Side-chain substitutions in an antibody Fv against a 4Fe-4S Mo/W bis-MGD-type domain-containing protein

The surface covered by the binder consists of a helix, short stretches of strand and adjoining loops, where leucines lie among charged and amide side chains. It belongs to a 4Fe-4S Mo/W bis-MGD-type domain-containing protein, possibly represented here by a single domain. All structures and outcomes below are computed rather than measured, and real binding may differ.

Target sequence: MKEMICILCPMGCHLNIDIENDYKVTGNSCPKGAVYGKEELIAPKRVVTSIVRVSGGIHHMVPVKTDKPIPKELIFQCMELLKDIKIQSPQKIGAVVLNNILGTDANIVLTRDI

Starting Fv: VH: EVQLVQSGAEVKKPGESLKISCKGSGYTFTSAYIAWVRQMPGKGLEWMGMINPGDGLIRYSPSFQGQVTISADKSITTAYLQWSSLKASDTAMYYCARLKFLRDEISLYWGQGTLVTVSS VL: DIVMTQTPLSSPVTLGQPASISCRSSQSGVSSILGKFLSWLQQRPGQPPRLLIYKASKRDSGVPDRFSGSGAGTDFTLKISRVEAEDVGVYYCMQHVQTPITFGGGTKVEIK

In silico complex, binder last:
């Protein structure tokens, strides 16, 4: 049995996941909690947020994020990849900086205008 | 030792189906991508696509989208490349490759290749 | 798609002499990081490809120090300081910063 807290809603259900029984989840108050518990153990994913360098404008940095969660084991490489990115102003919020990072379905997008 | 062992050479006729395999060993199968690469006779390397067995995500090259199916079976640590209907132009060497992103490096290992010959 | 252009297509070399292979990417929004995801492969006759260099300049384990990689931005070079008979084969640059993963067209190194 593996234990965790569901973070999908304010209830914070205390989940129990039976890895030996096809990842059966108990302690959830809704079906989403069962999916969350199973997915978190099998393929944990996270949204990554960061900043990147800007040229050609008055701001030198701009915040960015992944537009979808990426596998947790790729987070460090995602941060390393962003360290040396430099984009040219002007750009609009939501503009794609990198497509399909590290082989995923996720893009890096701006969270502000520059 | 990371090893990728591919299925044996195939001789086929146009219109036949085919599924070739790539068995990975010596690593956690779900922790790395398996890519398929075509090399036509006397030609260079072409990336066909790849699968992340950890989350099931598949990425195809636009040139091969709809032409082949990539899949994996985690229980036997095996990736597959599949055609529903072969053409003579599918005659080539097919490699699988394991690509893993590590902290400050990459890890890239290649299978031995599967020669597919399609002729009447 | 990032296009990788290699020159020369063929490099006949006298044994013990240097060889130099160029790889140029098409211009893209990722040129500043391309070197972190630029690799060189060696394919000896009748063998699968083998990783030689990753991150533009880092030798893979077991690769002799006569192989060196350099470059940044869109321009990269593989050098063999003293070509040996075992170095005969085709060399490819490869980028894996974006899908589709793309290769240069290959450079054949052979002894003349």
């Amino acid at each position: 049995m593996k234990e965790m807290i569901c973070i999908l809603c304010p209830m914070g259900c205390h989940l129990n996941i039976d890895i030996e029984n096809d990842y059966k989840v108990t302690g959830n108050s809704c079906p989403k909690g069962a999916v969350y518990g199973k997915e978190e153990l099998i393929a944990p994913k996270r949204v990554v947020t960061s900043i990147v360098r800007v040229s050609g404008g008055i701001h030198h940095m701009v915040p960015v994020k992944t537009d979808k969660p990426i596998p947790k084991e790729l987070i460090f490489q995602c941060m390393e990849l962003l360290k040396d990115i430099k984009i040219q102003s002007p750009q609009k919020i939501g503009a794609v900086v990198l497509n399909n990072i590290l082989g995923t379905d996720a893009n890096i997008v701006l969270t502000r205008d520059i | 030792e990371v090893q990728l062992v591919q299925s044996g050479a195939e001789v086929k006729k146009p219109g036949e189906s085919l599924k070739i395999s790539c068995k990975g060993s010596g690593y956690t199968f779900t922790s790395a991508y398996i890519a398929w690469v075509r090399q036509m006779p006397g030609k260079g390397l072409e990336w066909m696509g790849m699968i992340n067995p950890g989350d099931g995500l598949i990425r195809y090259s636009p040139s091969f989208q709809g032409q082949v199916t990539i899949s994996a079976d985690k229980s036997i640590t095996t990736a597959y490349l599949q055609w529903s209907s072969l053409k003579a132009s599918d005659t080539a060497m097919y490699y699988c490759a394991r690509l893993k992103f590590l902290r400050d490096e990459i890890s890239l290992y290649w299978g031995q290749g599967t020669l597919v010959t399609v002729s009447s | 798609d990032i296009v990788m252009t290699q020159t020369p297509l063929s490099s006949p070399v006298t044994l013990g002499q240097p060889a130099s292979i160029s790889c140029r990417s098409s211009q893209s929004g990722v040129s500043s990081i391309l070197g972190k995801f630029l690799s060189w492969l060696q394919q000896r006759p009748g063998q699968p490809p083998r990783l030689l260099i990753y991150k533009a300049s880092k030798r893979d384990s077991g690769v002799p120090d006569r192989f060196s990689g350099s470059g940044a931005g869109t321009d990269f070079t593989l050098k063999i300081s003293r070509v040996e008979a075992e170095d005969v084969g085709v060399y490819y640059c490869m980028q894996h910063v974006q899908t589709p993963i793309t290769f240069g067209g290959g450079t054949k190194v052979e002894i003349k």

Binder residues are marked HC (heavy chain) or LC (light chain) and numbered sequentially along each chain; unmarked residues belong to the target. Each trial modifies the current lead, initially the starting Fv, and is compared with it.

The first trial changes HC Arg59 to Leu and HC Arg103 to Lys. The former arginine, in CDR-H2, hydrogen-bonds to Asn100, while the latter, in CDR-H3, rests against Phe76 on the helix. The predicted effect is negative. The variant cannot be placed reliably on the target. A leucine side chain cannot supply the hydrogen bond, but either substitution could be responsible.

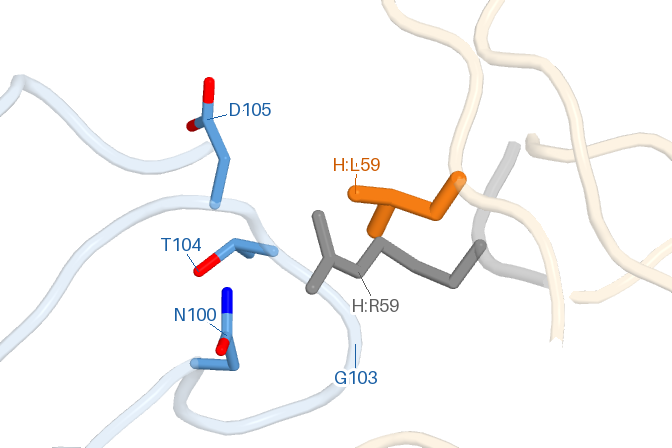
HC Arg59 to Leu, with the old side chain gray, the new one orange, and target Asn100, Gly103, Thr104 and Asp105 blue. The close-ups each come from a single predicted structure, whose polar contacts are dashed; the description keeps to bonds found in a majority of the models.

The second trial combines HC Gly54 to Phe, at a CDR-H2 position that grazes Ala43, with HC Arg103 to Asn, beside Phe76. This pair has a negative predicted effect, and its docking is uncertain. Crowding by the new ring and the shorter reach of asparagine are both possible causes.

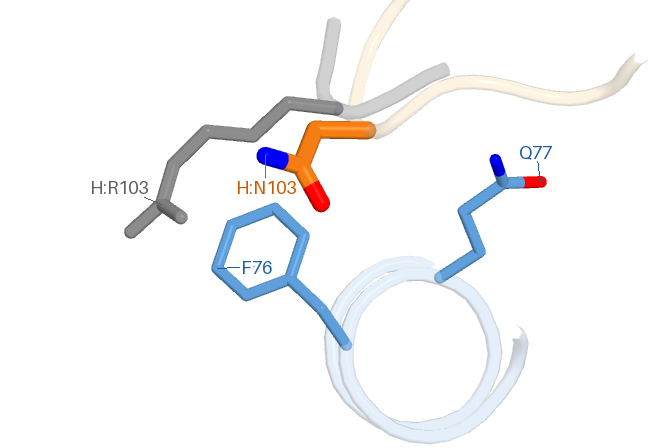
HC Arg103 to Asn, overlaid on the earlier pose, near target Phe76 and Gln77.

Next, HC Arg59 to Lys alters the partner of Asn100, and HC Leu102 to Pro replaces a CDR-H3 residue whose backbone hydrogen-bonds to Gln77. The effect is predicted to be negative. No dependable complex emerges. Proline restricts the backbone and lacks an amide hydrogen, so it may disrupt the Gln77 bond, though the lysine could also contribute.

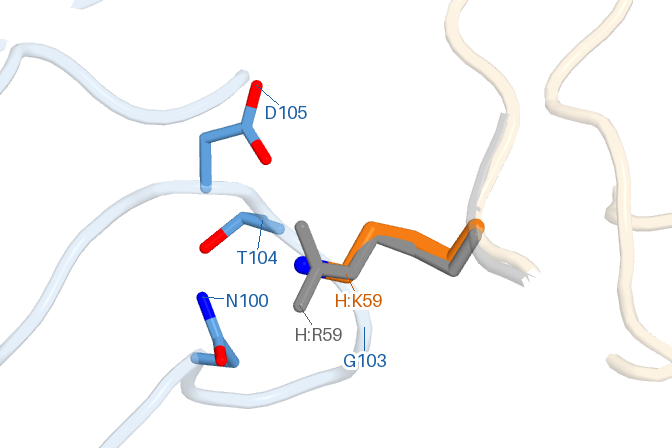
HC Arg59 to Lys, overlaid on the earlier pose, near target Asn100 and Asp105.

The fourth trial changes LC Val97 to Leu in CDR-L3, where valine makes no consistent contact with the target. Here the predicted effect is negative, and the starting Fv remains the current lead. The placement is too uncertain for contacts to explain why.

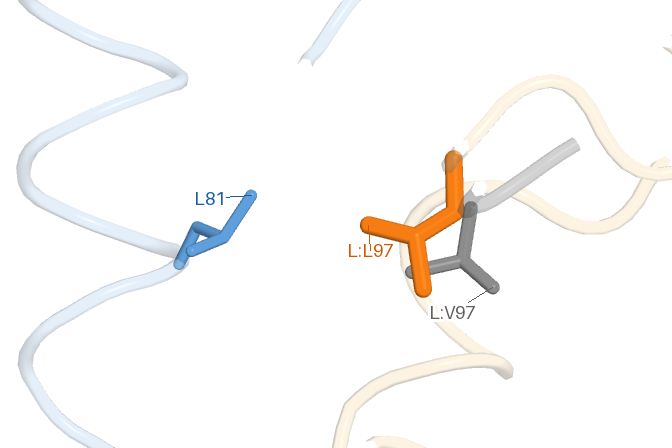
LC Val97 to Leu, near target Leu81.

In the fifth trial, LC Val97 to Leu accompanies LC Ile33 to Pro. The isoleucine, in CDR-L1, lies against Leu81, Asp84, Ile85 and Leu98. The predicted effect is strongly positive, and both substitutions enter the current lead. Proline keeps the contacts with Leu81, Asp84 and Ile85, while LC Leu97 meets Leu81 and Leu98 and forms a backbone-to-backbone hydrogen bond with Leu102. Elsewhere, HC Arg59 reaches Asp105, the HC Glu105 backbone bonds to Gln77, and LC Ser31 takes over from LC Ser32 in bonding to the Asp84 backbone. Since the leucine alone is unfavorable, proline appears to make the difference, perhaps by shaping CDR-L1 so that both loops fit the hydrophobic patch.

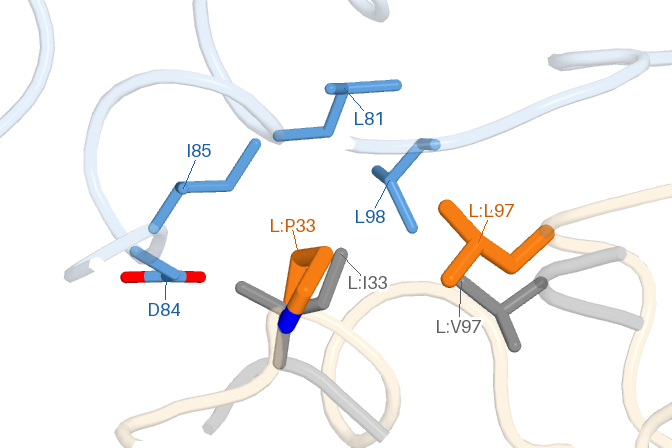
LC Ile33 to Pro and LC Val97 to Leu, with target Leu81, Asp84, Ile85 and Leu98.

The sixth trial changes HC Tyr33 to Lys and HC Asn52 to Asp. The CDR-H1 tyrosine hydrogen-bonds to the Leu102 backbone and covers Gly103; the CDR-H2 asparagine only brushes Pro71. Together they have a strongly negative predicted effect. The binding mode is unresolved. Losing a ring that can lie close to glycine is a plausible cause, as is introducing two charges.

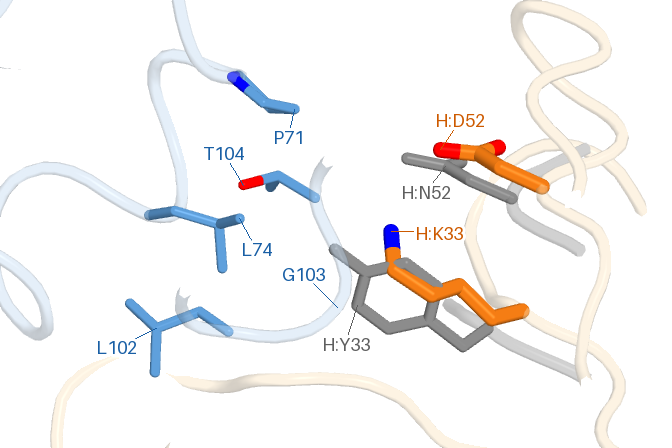
HC Tyr33 to Lys and HC Asn52 to Asp, with target Pro71, Leu102 and Gly103.

LC Ile101 to Phe follows, at a CDR-L3 position with no stable target contact. Its predicted effect is positive, and it is carried forward. The ring settles against Gly103, probably because it reaches farther than isoleucine and glycine leaves the backbone accessible.

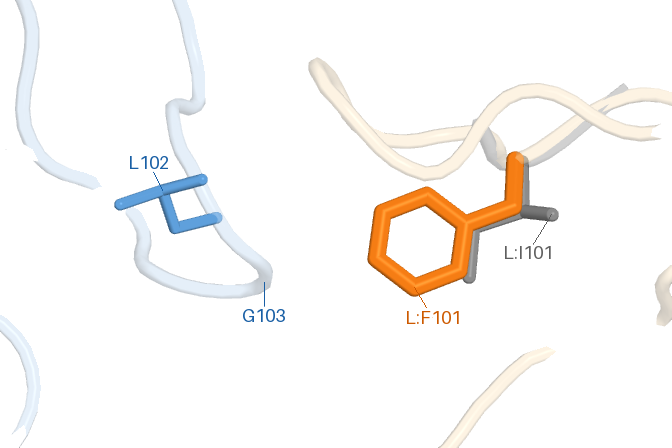
LC Ile101 to Phe, with target Leu102 and Gly103.

The eighth trial changes HC Arg103 to Thr, HC Glu105 to Arg and LC Phe101 to Trp. The outgoing residues respectively touch Phe76, bond through the CDR-H3 backbone to Gln77, and cover Gly103. The combined predicted effect is negative. Threonine still meets Phe76, but neither arginine nor tryptophan holds a steady contact. LC Lys36 loses Glu80 and LC Phe37 loses Gln77, although CDR-L3 gains contacts with Asn99 and Asn100. The losses seem to outweigh the gains, with no single substitution identifiable as the cause.

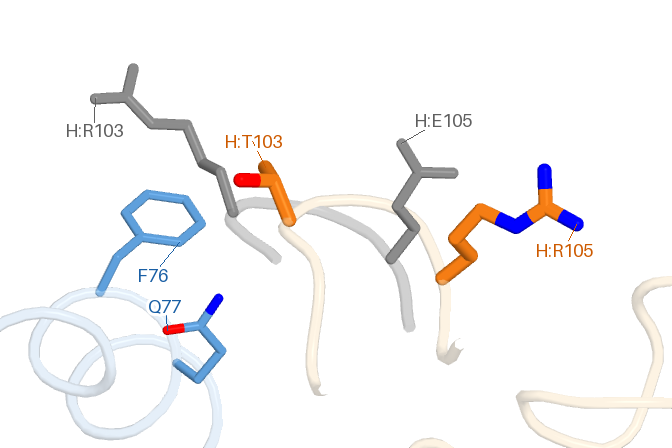
HC Arg103 to Thr and HC Glu105 to Arg, with target Phe76 and Gln77.

Within CDR-H3, the ninth trial changes HC Phe101 to Tyr and HC Asp104 to Gly. Phenylalanine sits among Leu74, Gln77 and Leu102, and aspartate skims Phe76. The predicted effect is roughly neutral, so neither is retained. Tyrosine keeps the same neighbors and glycine only grazes Phe76 and Gln77, consistent with a largely unaltered interface.

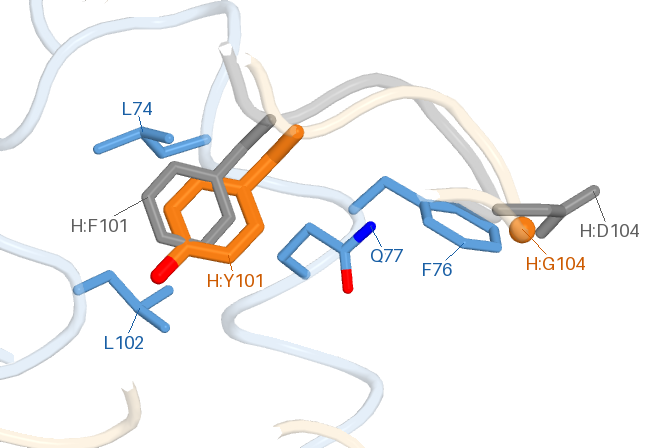
HC Phe101 to Tyr and HC Asp104 to Gly, with target Leu74, Phe76, Gln77 and Leu102.

The tenth trial changes LC Pro33 to Ile, where proline now contacts Leu81 and Ile85. A large negative effect is predicted. Isoleucine touches both residues and Asp84, and LC Val30 reaches Leu98, yet the hydrogen bonds from HC Glu105 to Gln77 and from LC Lys36 to Glu80 disappear. Because local packing survives, the advantage of proline probably lies in loop conformation.

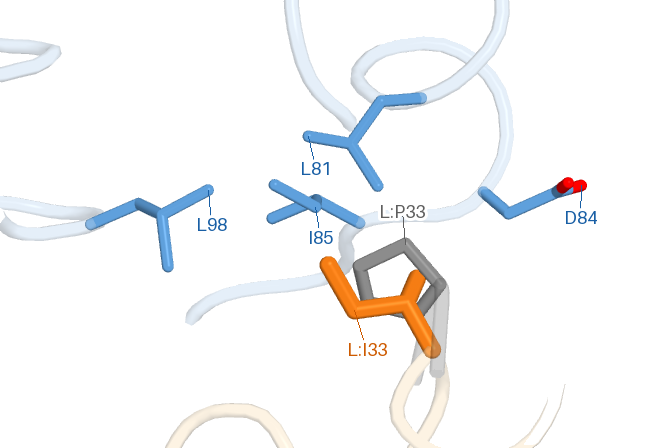
LC Pro33 to Ile, with target Leu81, Asp84, Ile85 and Leu98.

At the adjacent position, LC Ser32 to Lys replaces a residue in marginal contact with Asp84. The predicted effect is strongly negative. Although lysine could in principle pair with aspartate, no reliable complex is obtained; the long, charged side chain may fit poorly in this part of the loop.

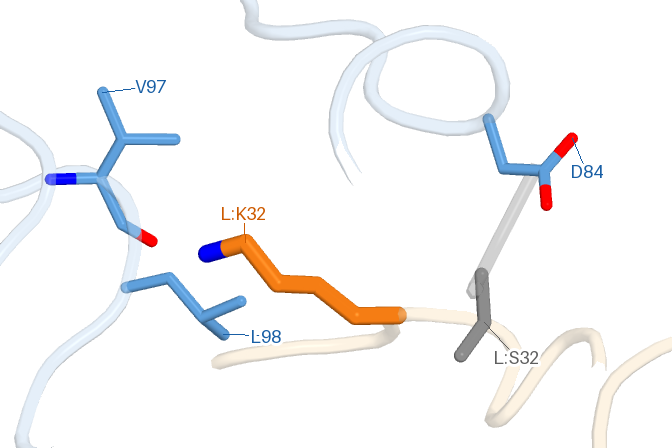
LC Ser32 to Lys, overlaid on the earlier pose, near target Asp84, Val97 and Leu98.

The twelfth trial combines HC Phe101 to Tyr, HC Glu105 to Arg and LC Ser32 to Thr. Beforehand, the ring contacts Leu74, Gln77 and Leu102, the glutamate backbone bonds to Gln77, and serine brushes Asp84. The predicted effect is positive, and all three join the current lead. Tyrosine preserves the ring contacts, while arginine and threonine only lightly touch Gln77 and Asp84, respectively. These contacts do not explain the gain, and none of the substitutions is tested alone.

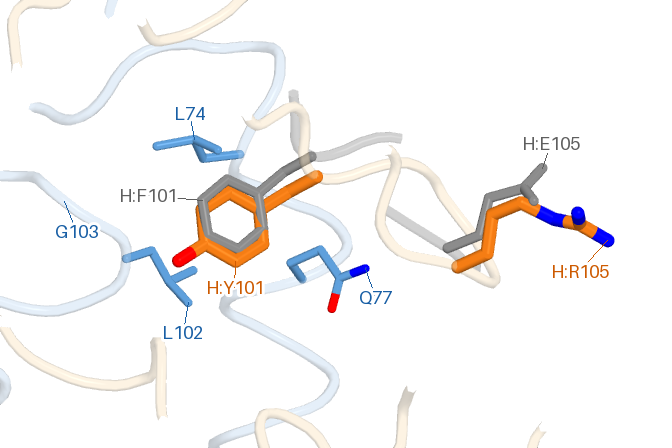
HC Phe101 to Tyr and HC Glu105 to Arg, with target Leu74, Gln77 and Leu102.

The thirteenth trial changes HC Arg59 to Asn and LC Phe101 to Trp. Arginine bonds to Asn100 and lies along Asp105, while phenylalanine covers Gly103. For this pair, the predicted effect is strongly negative. The binder shifts: asparagine bonds to the Gly103 backbone, tryptophan finds no lasting contact, LC Leu97 loses Leu81 and Leu102, and LC Gln98 loses a hydrogen bond to Asn99. The shorter polar side chain, the larger ring, or both may displace CDR-L3.

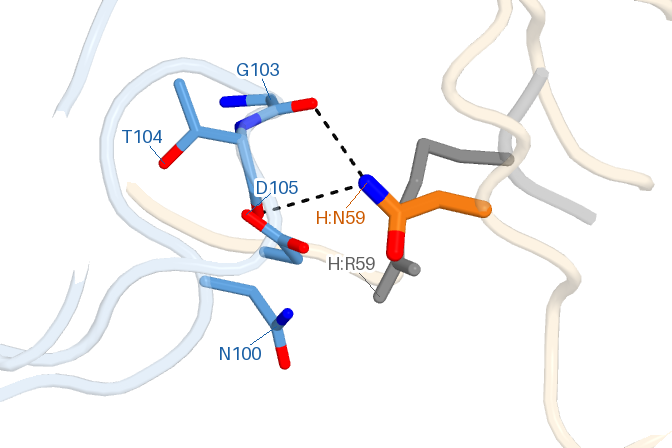
HC Arg59 to Asn, with target Asn100, Gly103 and Asp105.

The fourteenth trial changes HC Asp55 to Ser and LC Leu97 to Tyr. The CDR-H2 aspartate forms a salt bridge with Lys45; the leucine touches Leu81 and bonds through its backbone to Leu102. The predicted effect is negative and large. With the docking uncertain, the lost charge pair and crowding by tyrosine remain competing explanations.

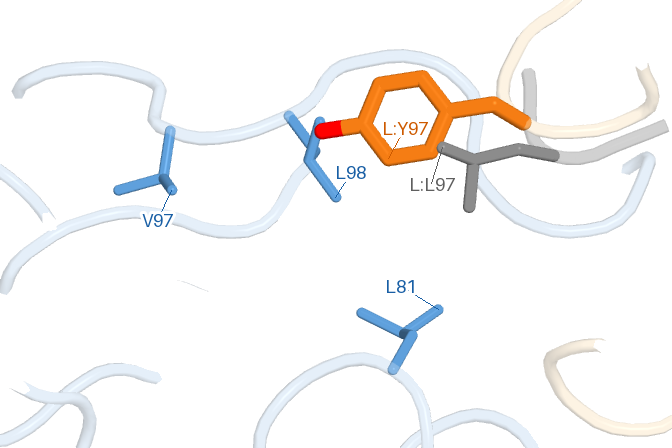
LC Leu97 to Tyr, overlaid on the earlier pose, near target Leu81, Val97 and Leu98.

The best design is therefore that of the twelfth trial, which is predicted to be far better than the start and has a confidently modelled interface. Its substituted residues are HC Tyr101, HC Arg105, LC Thr32, LC Pro33, LC Leu97 and LC Phe101.

Final Fv: VH: EVQLVQSGAEVKKPGESLKISCKGSGYTFTSAYIAWVRQMPGKGLEWMGMINPGDGLIRYSPSFQGQVTISADKSITTAYLQWSSLKASDTAMYYCARLKYLRDRISLYWGQGTLVTVSS VL: DIVMTQTPLSSPVTLGQPASISCRSSQSGVSTPLGKFLSWLQQRPGQPPRLLIYKASKRDSGVPDRFSGSGAGTDFTLKISRVEAEDVGVYYCMQHLQTPFTFGGGTKVEIK

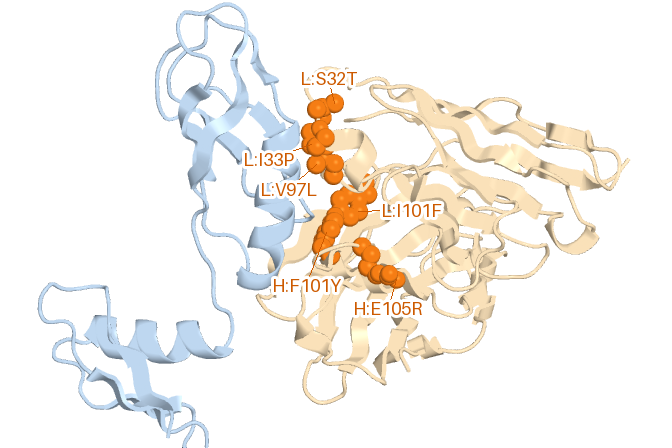
The final complex, with the target pale blue, the binder pale orange, and side chains that differ from the start as orange spheres.

Against this target, the predictions favor nonpolar cover around Leu81, supplied by LC Pro33, LC Leu97 and LC Phe37, with the clearest evidence for the proline. They also favor aromatic rings over Gly103, from LC Phe101 and HC Tyr33, and a Phe or Tyr at HC position 101 between Leu74 and Leu102. Polar contacts surround this core: HC Asp55 pairs with Lys45, LC Lys36 with Glu80 and Asp84, and HC Arg59 with Asn100, while the CDR-H3 and CDR-L3 backbones bond to Gln77 and to the loop bearing Asn100 and Leu102, respectively.

The predictions disfavor Ile at LC position 33 and Lys at LC position 32. Variants also fare worse when they carry Trp at LC position 101 or Tyr at LC position 97, or replace HC Tyr33, HC Asp55, HC Arg59 or HC Arg103, although these cautions rest on combined substitutions and are less certain.